The target is integration host factor, from bacteria.

Target sequence: MLSTAIADDQTQQLQALRQANRVRLARAELKRRIAAGTVSASTVVLDCPWEAASMEIGDLLRSQRRWGGARCRRLLVSVGLSENKQLGTLTDRQREVLAAVLEAGAVGASGTAAAGDGEPAGRPRRRELSPV

Starting minibinder: SKEEQKKELKKLLREAEKSEDDDIVFILEKILELALKVDDADILEDVHRSLERIAKNGYDKDIRESINFVIRNIRENIERIKAQ

The predicted pose of the binder on its target:
């Protein structure tokens, strides 16, 4: 009796691992595509493919190039969402708002973020470069 | 046999330690499948220690969750064997 119950639990544990790994592999590939820019985070939010449903919003945001914790927090505050909320649990309205804000940020990022604050706060160092 | 199980588990753990991509999850499935057949707490302790070391590599969060799932299962099995 007890040995049979333990064996059933262990078989269920192995099957659970195998099932979860299919999602994990697909999600890891999705994160790589987001980082490479071949798929946008806003498209993932709108389409919410099955591998993204259990993905936390914070993990999605941080998969984007140049998105660190502070930028992610600011976006989440602006849309009123928790970092730990899963994409599959978003309502249609939340999904549309989040995607729109992500699209607005993507357009602006190409024009501004590279400038940063490293202005001539004094001294552009003259290590001449020879870039070219 | 017990020695064959130990040898195969060590081989799988070496493969997992060298893996730098997502395919480690398939190695983890093989490790768990074989470890569940092991009724020797010392062998499982060695497996547990190796997986704890592997979990500290800089894997993606999803892959770390897979490693930690296996670690929890093996620890529970060790405790079950020791409680006999």
């Amino acid at each position: 009796m007890l040995s049979t119950a333990i064996a059933d639990d262990q078989t269920q544990q192995l099957q659970a691992l195998r099932q979860a790994n299919r999602v994990r592999l697909a999600r890891a590939e999705l994160k790589r595509r987001i980082a490479a820019g071949t798929v946008s985070a806003s498209t993932v939010v709108l389409d919410c493919p099955w591998e993204a449903a259990s993905m936390e919003i914070g993990d999605l945001l941080r998969s984007q190039r140049r998105w660190g914790g502070a930028r992610c927090r600011r976006l989440l505050v602006s849309v009123g969402l928790s970092e730990n909320k899963q994409l599959g649990t978003l309502t249609d309205r939340q999904r549309e708002v989040l995607a729109a804000v992500l699209e607005a940020g993507a357009v602006g990022a190409s024009g501004t973020a590279a400038a940063g604050d490293g202005e001539p706060a004094g001294r552009p160092r003259r290590r001449e470069l020879s870039p070219v | 046999s017990k020695e064959e199980q130990k040898k195969e588990l060590k081989k799988l753990l070496r493969e997992a330690e060298k893996s730098e991509d997502d395919d480690i999850v398939f190695i983890l499935e093989k490790i768990l499948e074989l470890a569940l057949k092991v009724d020797d707490a010392d062998i499982l302790e060695d497996v547990h220690r190796s997986l704890e070391r592997i979990a500290k590599n800089g894997y993606d969060k999803d892959i770390r969750e897979s490693i930690n799932f296996v670690i929890r299962n093996i620890r529970e099995n060790i405790e079950r064997i020791k409680a006999q």

All structures and effects on binding described here are computed predictions, not measurements.

Problem. How does the starting binder fare with D60N in a loop and R80Y in helix 4?

Solution. It underperforms in silico, so the starting design remains the incumbent. Neutral Asn60 loses the salt bridge that Asp60 makes with target Lys31. Tyr80 settles against target Ile6, which Arg80 only grazes, while binder Asp62 stops packing against target Arg27. The lost charge pair may outweigh the new packing, but the substitutions are not tested separately.

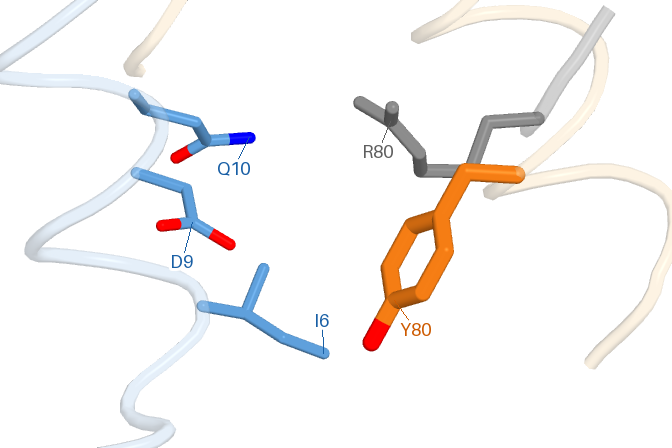
R80Y near target Ile6, Asp9 and Gln10, with the old side chain gray, the new one orange and target residues blue. Dashes in these pictures mark polar contacts in a single prediction; some don't hold up in repeat predictions, and the text doesn't count them.

Problem. What follows from F26K in helix 2 and S66T in helix 4?

Solution. The pair is predicted to destabilize the complex severely and is dropped. The variant cannot be placed reliably, so only the old contacts offer clues. Binder Phe26 rests on target Leu25, a greasy partner for a charged lysine. Binder Ser66 hydrogen-bonds to target Asn21 and lies against Arg24, where threonine's extra methyl may not fit.

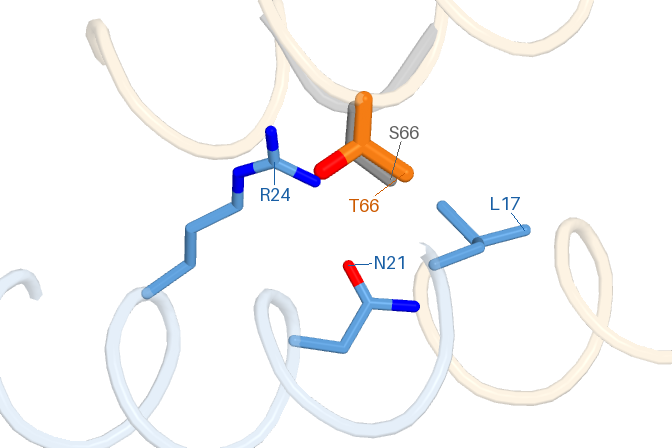
S66T, laid onto the earlier design's pose, beside target Leu17, Asn21 and Arg24.

Problem. What happens with E29Y in helix 2 and R80L in helix 4?

Solution. This variant underperforms badly in silico, and the incumbent stays. Its position on the target is uncertain. Binder Glu29 normally lies along target Leu17 and Arg18 and hydrogen-bonds to Asn21, an arrangement a bulky ring could upset. Binder Arg80 only brushes the target, making position 29 the likelier cause.

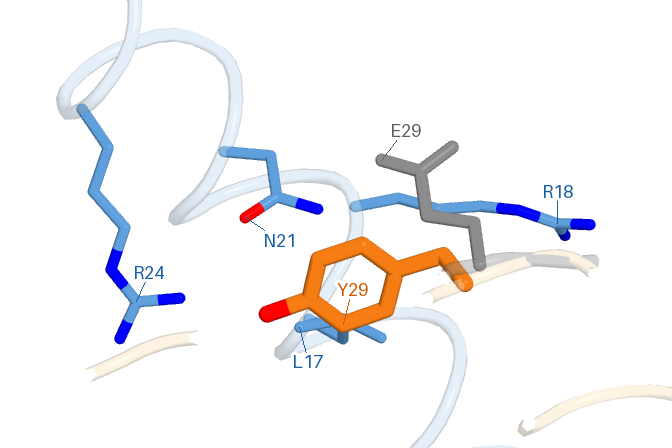
E29Y, laid onto the earlier design's pose, among target Leu17, Arg18, Asn21 and Arg24.

Problem. How do E29N in helix 2 and R75Q in helix 4 compare with the incumbent?

Solution. They are predicted to destabilize the complex greatly, and neither is kept. Asn29 still hydrogen-bonds to target Asn21 but no longer packs along Leu17 and Arg18. Binder Asp22 also leaves target Leu25, though binder Asp62 gains a backbone hydrogen bond with target Arg24. Position 75 has no stable contact in either form, which suggests that glutamate's length or charge matters at 29.

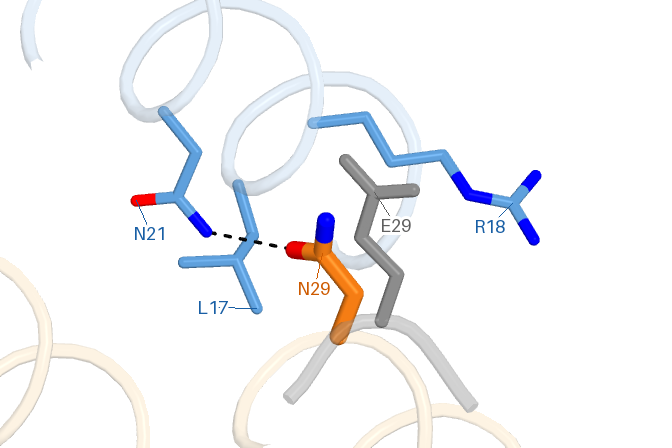
E29N with target Leu17, Arg18 and Asn21.

Problem. What comes of L36T in helix 2 and N73T in helix 4?

Solution. The variant performs on a par with the incumbent in silico and is not adopted. Thr36 packs against target Gln10 as leucine does, and Thr73 takes over asparagine's packing against target Gln13. Both sites seem to tolerate threonine, although opposing effects could cancel.

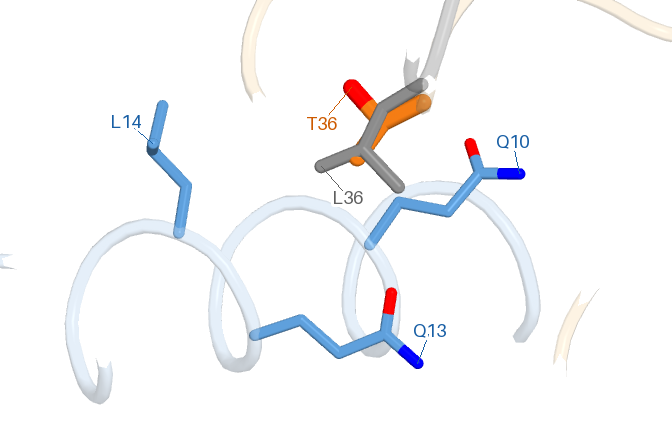
L36T near target Gln10, Gln13 and Leu14.

Problem. Helix 2 receives D22N and L32I. What is the result?

Solution. The incumbent holds, as the variant underperforms in silico. Binder Asp22 packs on target Leu25 and forms a salt bridge with Arg32, whereas uncharged Asn22 merely skims that area. Ile32 keeps target Leu17 but loses Leu14, and binder Asn73 comes away from target Gln13. Either the missing charge or the altered hydrophobic shape could be responsible.

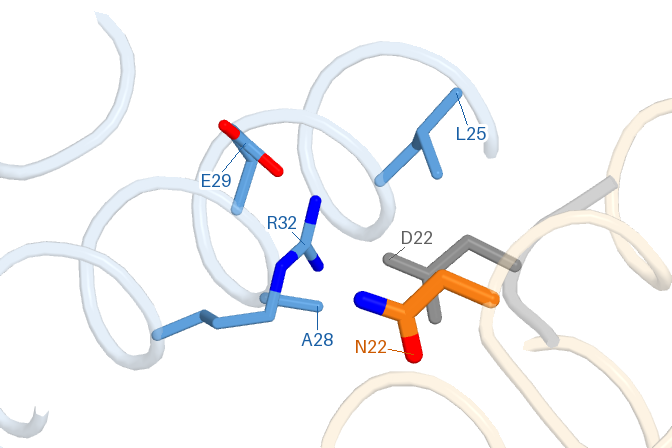
D22N facing target Leu25, Ala28, Glu29 and Arg32.

Problem. What do L36A in helix 2 and D62I in helix 4 do?

Solution. A large destabilization is predicted, so both are discarded. No dependable binding arrangement emerges. In the incumbent, binder Asp62 packs against target Arg24 and Arg27 and pairs with the charges of Arg27 and Lys31, which isoleucine cannot do. Alanine at 36 may also be too short to reach target Gln10.

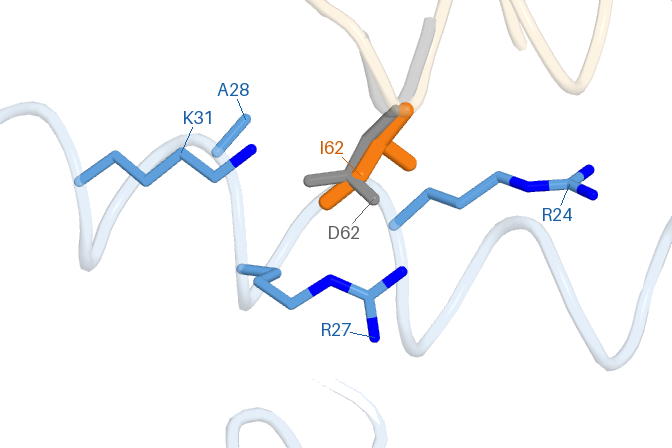
D62I, laid onto the earlier design's pose, near target Arg24, Arg27, Ala28 and Lys31.

Problem. How does the binder respond to L32I and E33V, neighbors in helix 2?

Solution. It underperforms by a wide margin in silico, leaving the incumbent in place. Ile32 again misses target Leu14. Val33 still touches Leu14 but gives up glutamate's salt bridge with target Arg18. Binder Glu29 loses its packing on target Leu17 and its hydrogen bond to Asn21, and binder Leu36 leaves target Gln10, although binder Ile63 now meets target Ala28. Adjacent beta-branched residues, which favor helices less, may unsettle this whole face.

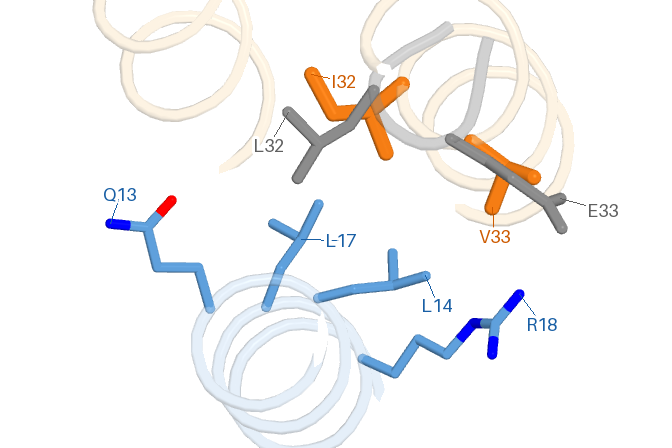
L32I and E33V opposite target Gln13, Leu14, Leu17 and Arg18.

Problem. What is the effect of D22E in helix 2 with N73V in helix 4?

Solution. The pair is predicted to stabilize the complex, and this variant becomes the incumbent. Glu22 keeps aspartate's contacts with target Leu25 and Arg32, and its longer chain also reaches Ala28. Val73 offers target Gln13 a nonpolar surface in place of an amide. Binder Glu76 now hydrogen-bonds to that glutamine, and binder Asp62 gains a backbone hydrogen bond with target Arg24. This round alone cannot divide the credit.

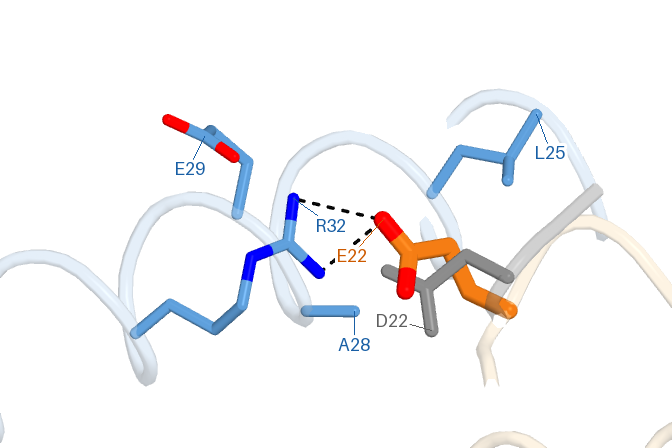
D22E with target Leu25, Ala28, Glu29 and Arg32.

Problem. How does the incumbent fare with S66L and E76F, both in helix 4?

Solution. The variant underperforms heavily in silico and is set aside. Its modelled placement is unreliable. Neither new side chain can hydrogen-bond as binder Ser66 does to target Asn21, or binder Glu76 to target Gln13. As with threonine earlier, a larger residue at 66 accompanies a steep decline, hinting at limited room.

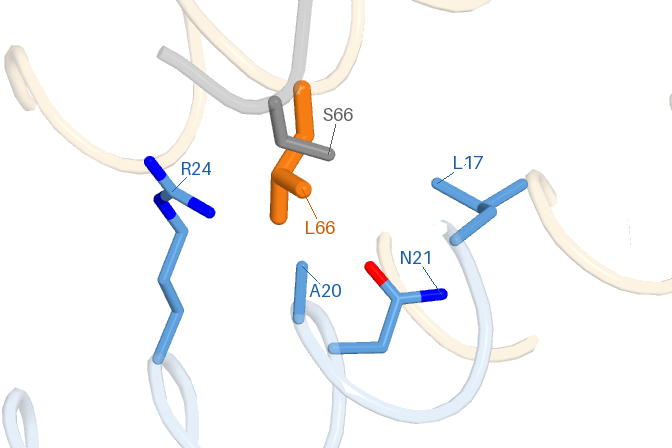
S66L among target Leu17, Ala20, Asn21 and Arg24.

Problem. What happens with L32Y in helix 2 and D62K in helix 4?

Solution. The complex is predicted to be strongly destabilized, and the incumbent is unchanged. Without a trustworthy structure, the reasons are conjecture. Lysine would put a positive charge beside target Arg24, Arg27 and Lys31, while tyrosine may be too large for leucine's place against target Leu14 and Leu17.

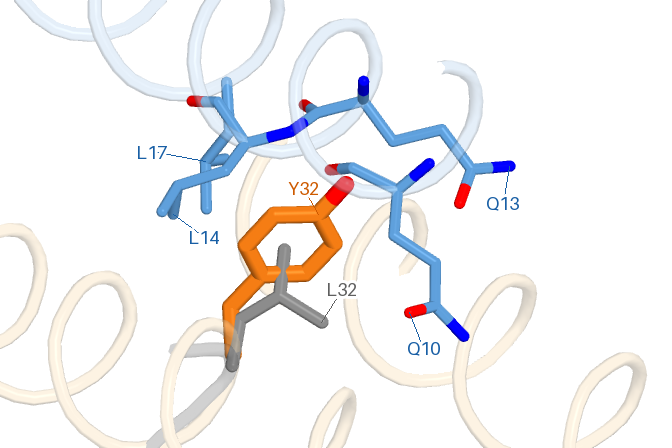
L32Y, laid onto the earlier design's pose, near target Gln10, Gln13, Leu14 and Leu17.

Problem. What follows from S19A in a loop and the reversion V73N in helix 4?

Solution. The variant underperforms in silico, so Ser19 and Val73 stay. Asn73 packs against target Gln13 and hydrogen-bonds to it, but binder Glu76 loses its own bond to that residue, and binder Glu22 slips off target Ala28. Position 19 makes no lasting contact either way. Valine therefore looks preferable at 73, perhaps because it leaves Gln13 free for Glu76, though an indirect effect of S19A remains possible.

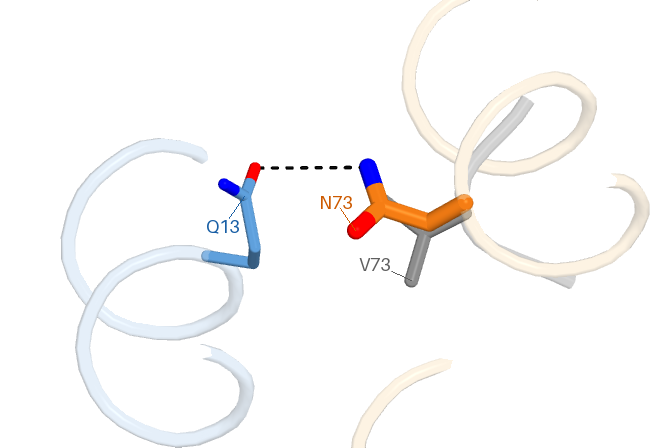
V73N beside target Gln13.

Problem. Helix 4 receives D62W and F69Y. How does it go?

Solution. Predicted stability falls, and neither substitution is carried forward. Trp62 packs against target Arg24 and Leu25 but forfeits aspartate's salt bridges and backbone hydrogen bond. Tyr69 preserves phenylalanine's packing on target Gln13 and Leu17 and adds a hydrogen bond to the Gln13 backbone. Binder Glu65 gains a salt bridge with target Arg24, but binder Lys61 loses those with target Glu56 and Asp59, and binder Glu22 leaves target Ala28. The lost charge pairing plausibly outweighs the gains.

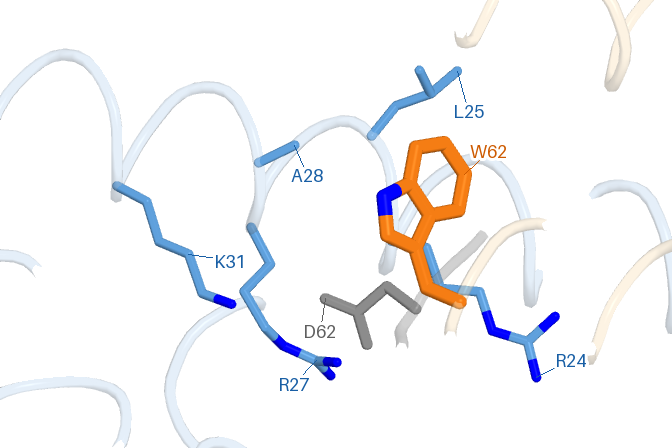
D62W among target Arg24, Leu25, Arg27, Ala28 and Lys31.

Problem. What comes of K11R in helix 1 and V25L in helix 2?

Solution. This variant outperforms the incumbent in silico and replaces it. Binder Leu25 keeps valine's packing on target Asn21 and Leu25, extends to Arg24, and makes a backbone hydrogen bond with Asn21. Binder Glu29 now packs against Asn21 too, and binder Glu65 pairs with Arg24. The design improves despite losing the salt bridges from binder Lys61 to target Asp59 and from binder Asp62 to target Lys31. Position 11 stays clear of the interface, so leucine's fuller fit is the likelier, though unisolated, cause.

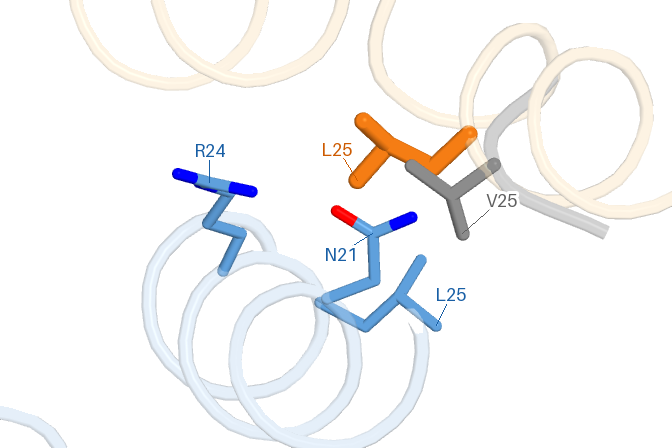
V25L against target Asn21, Arg24 and Leu25.

Problem. What do L28M in helix 2 and E65D in helix 4 do?

Solution. Predicted stability is essentially unchanged, and the incumbent is retained. Met28, like leucine, only brushes target Leu17. The shorter Asp65 loses the salt bridge with target Arg24, and binder Val70 comes off Leu17, while binder Glu29 picks up a salt bridge with target Arg22. These shifts may offset one another.

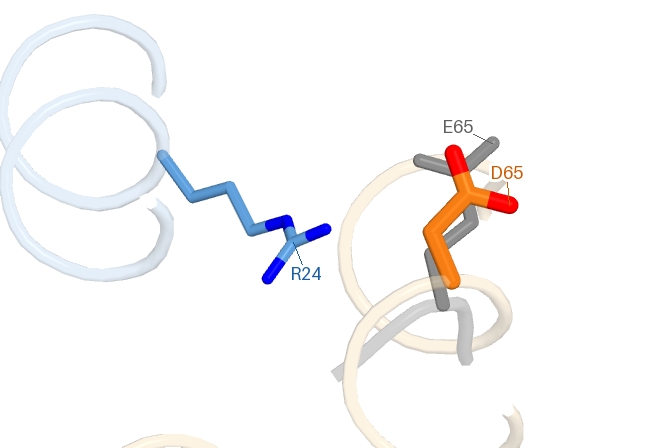
E65D near target Arg24.

Problem. How do V73I and E76Q, both in helix 4, compare with the incumbent?

Solution. The variant is level with it in silico, so neither is adopted. Ile73 packs against target Gln13 as valine does, and Gln76 preserves the hydrogen bond to it, suggesting that no charge is needed at 76. Binder Phe69 loses its contact with Gln13, while binder Glu29 pairs with target Arg22 and binder Lys61 packs against target Glu56.

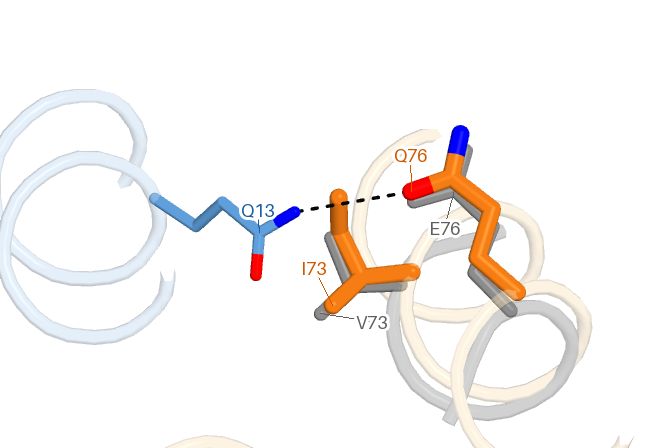
V73I and E76Q around target Gln13.

The best design carries K11R, D22E, V25L and N73V. It far outperforms the starting design in silico, and its interface is predicted with confidence.

Final sequence: SKEEQKKELKRLLREAEKSEDEDILFILEKILELALKVDDADILEDVHRSLERIAKNGYDKDIRESINFVIRVIRENIERIKAQ

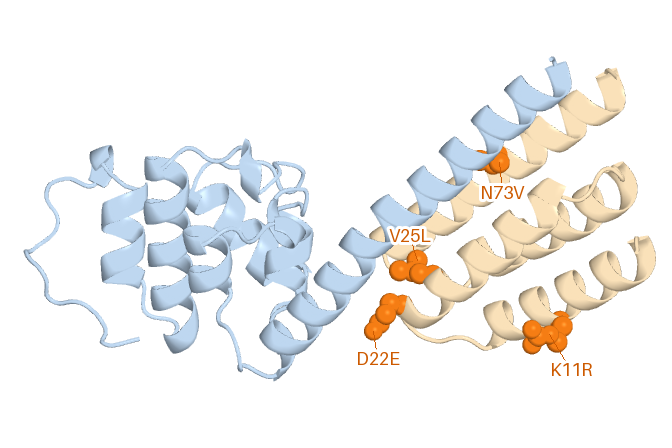
The final complex, with the target pale blue, the binder pale orange and the side chains that differ from the start as orange spheres.

The predictions favor a binder that lays helices 2 and 4 along the target helix running from Ile6 to Arg32, covering its leucines and meeting its arginines with acids. Since substitutions come in pairs, each positional preference is an inference.

For packing, they favor binder Leu25 and Phe26 against target Leu25, binder Leu32 across target Leu14 and Leu17, and binder Phe69 and Val70 on Leu17. Valine or isoleucine suits position 73, beside target Gln13, with glutamate or glutamine at 76 to hydrogen-bond to it. Around target Asn21, they favor the long Glu29 and the small, polar Ser66 as hydrogen-bonding partners. For charge, they favor binder Glu22 opposite target Arg32, Glu33 opposite Arg18, and Asp62 beside Arg24 and Arg27. Binder positions 28, 36 and 65 appear to tolerate methionine, threonine and aspartate, respectively.

The predictions discourage removing the acid at binder positions 22, 29, 33 or 62, enlarging Ser66, putting lysine at 26, or replacing Leu32 with isoleucine or tyrosine.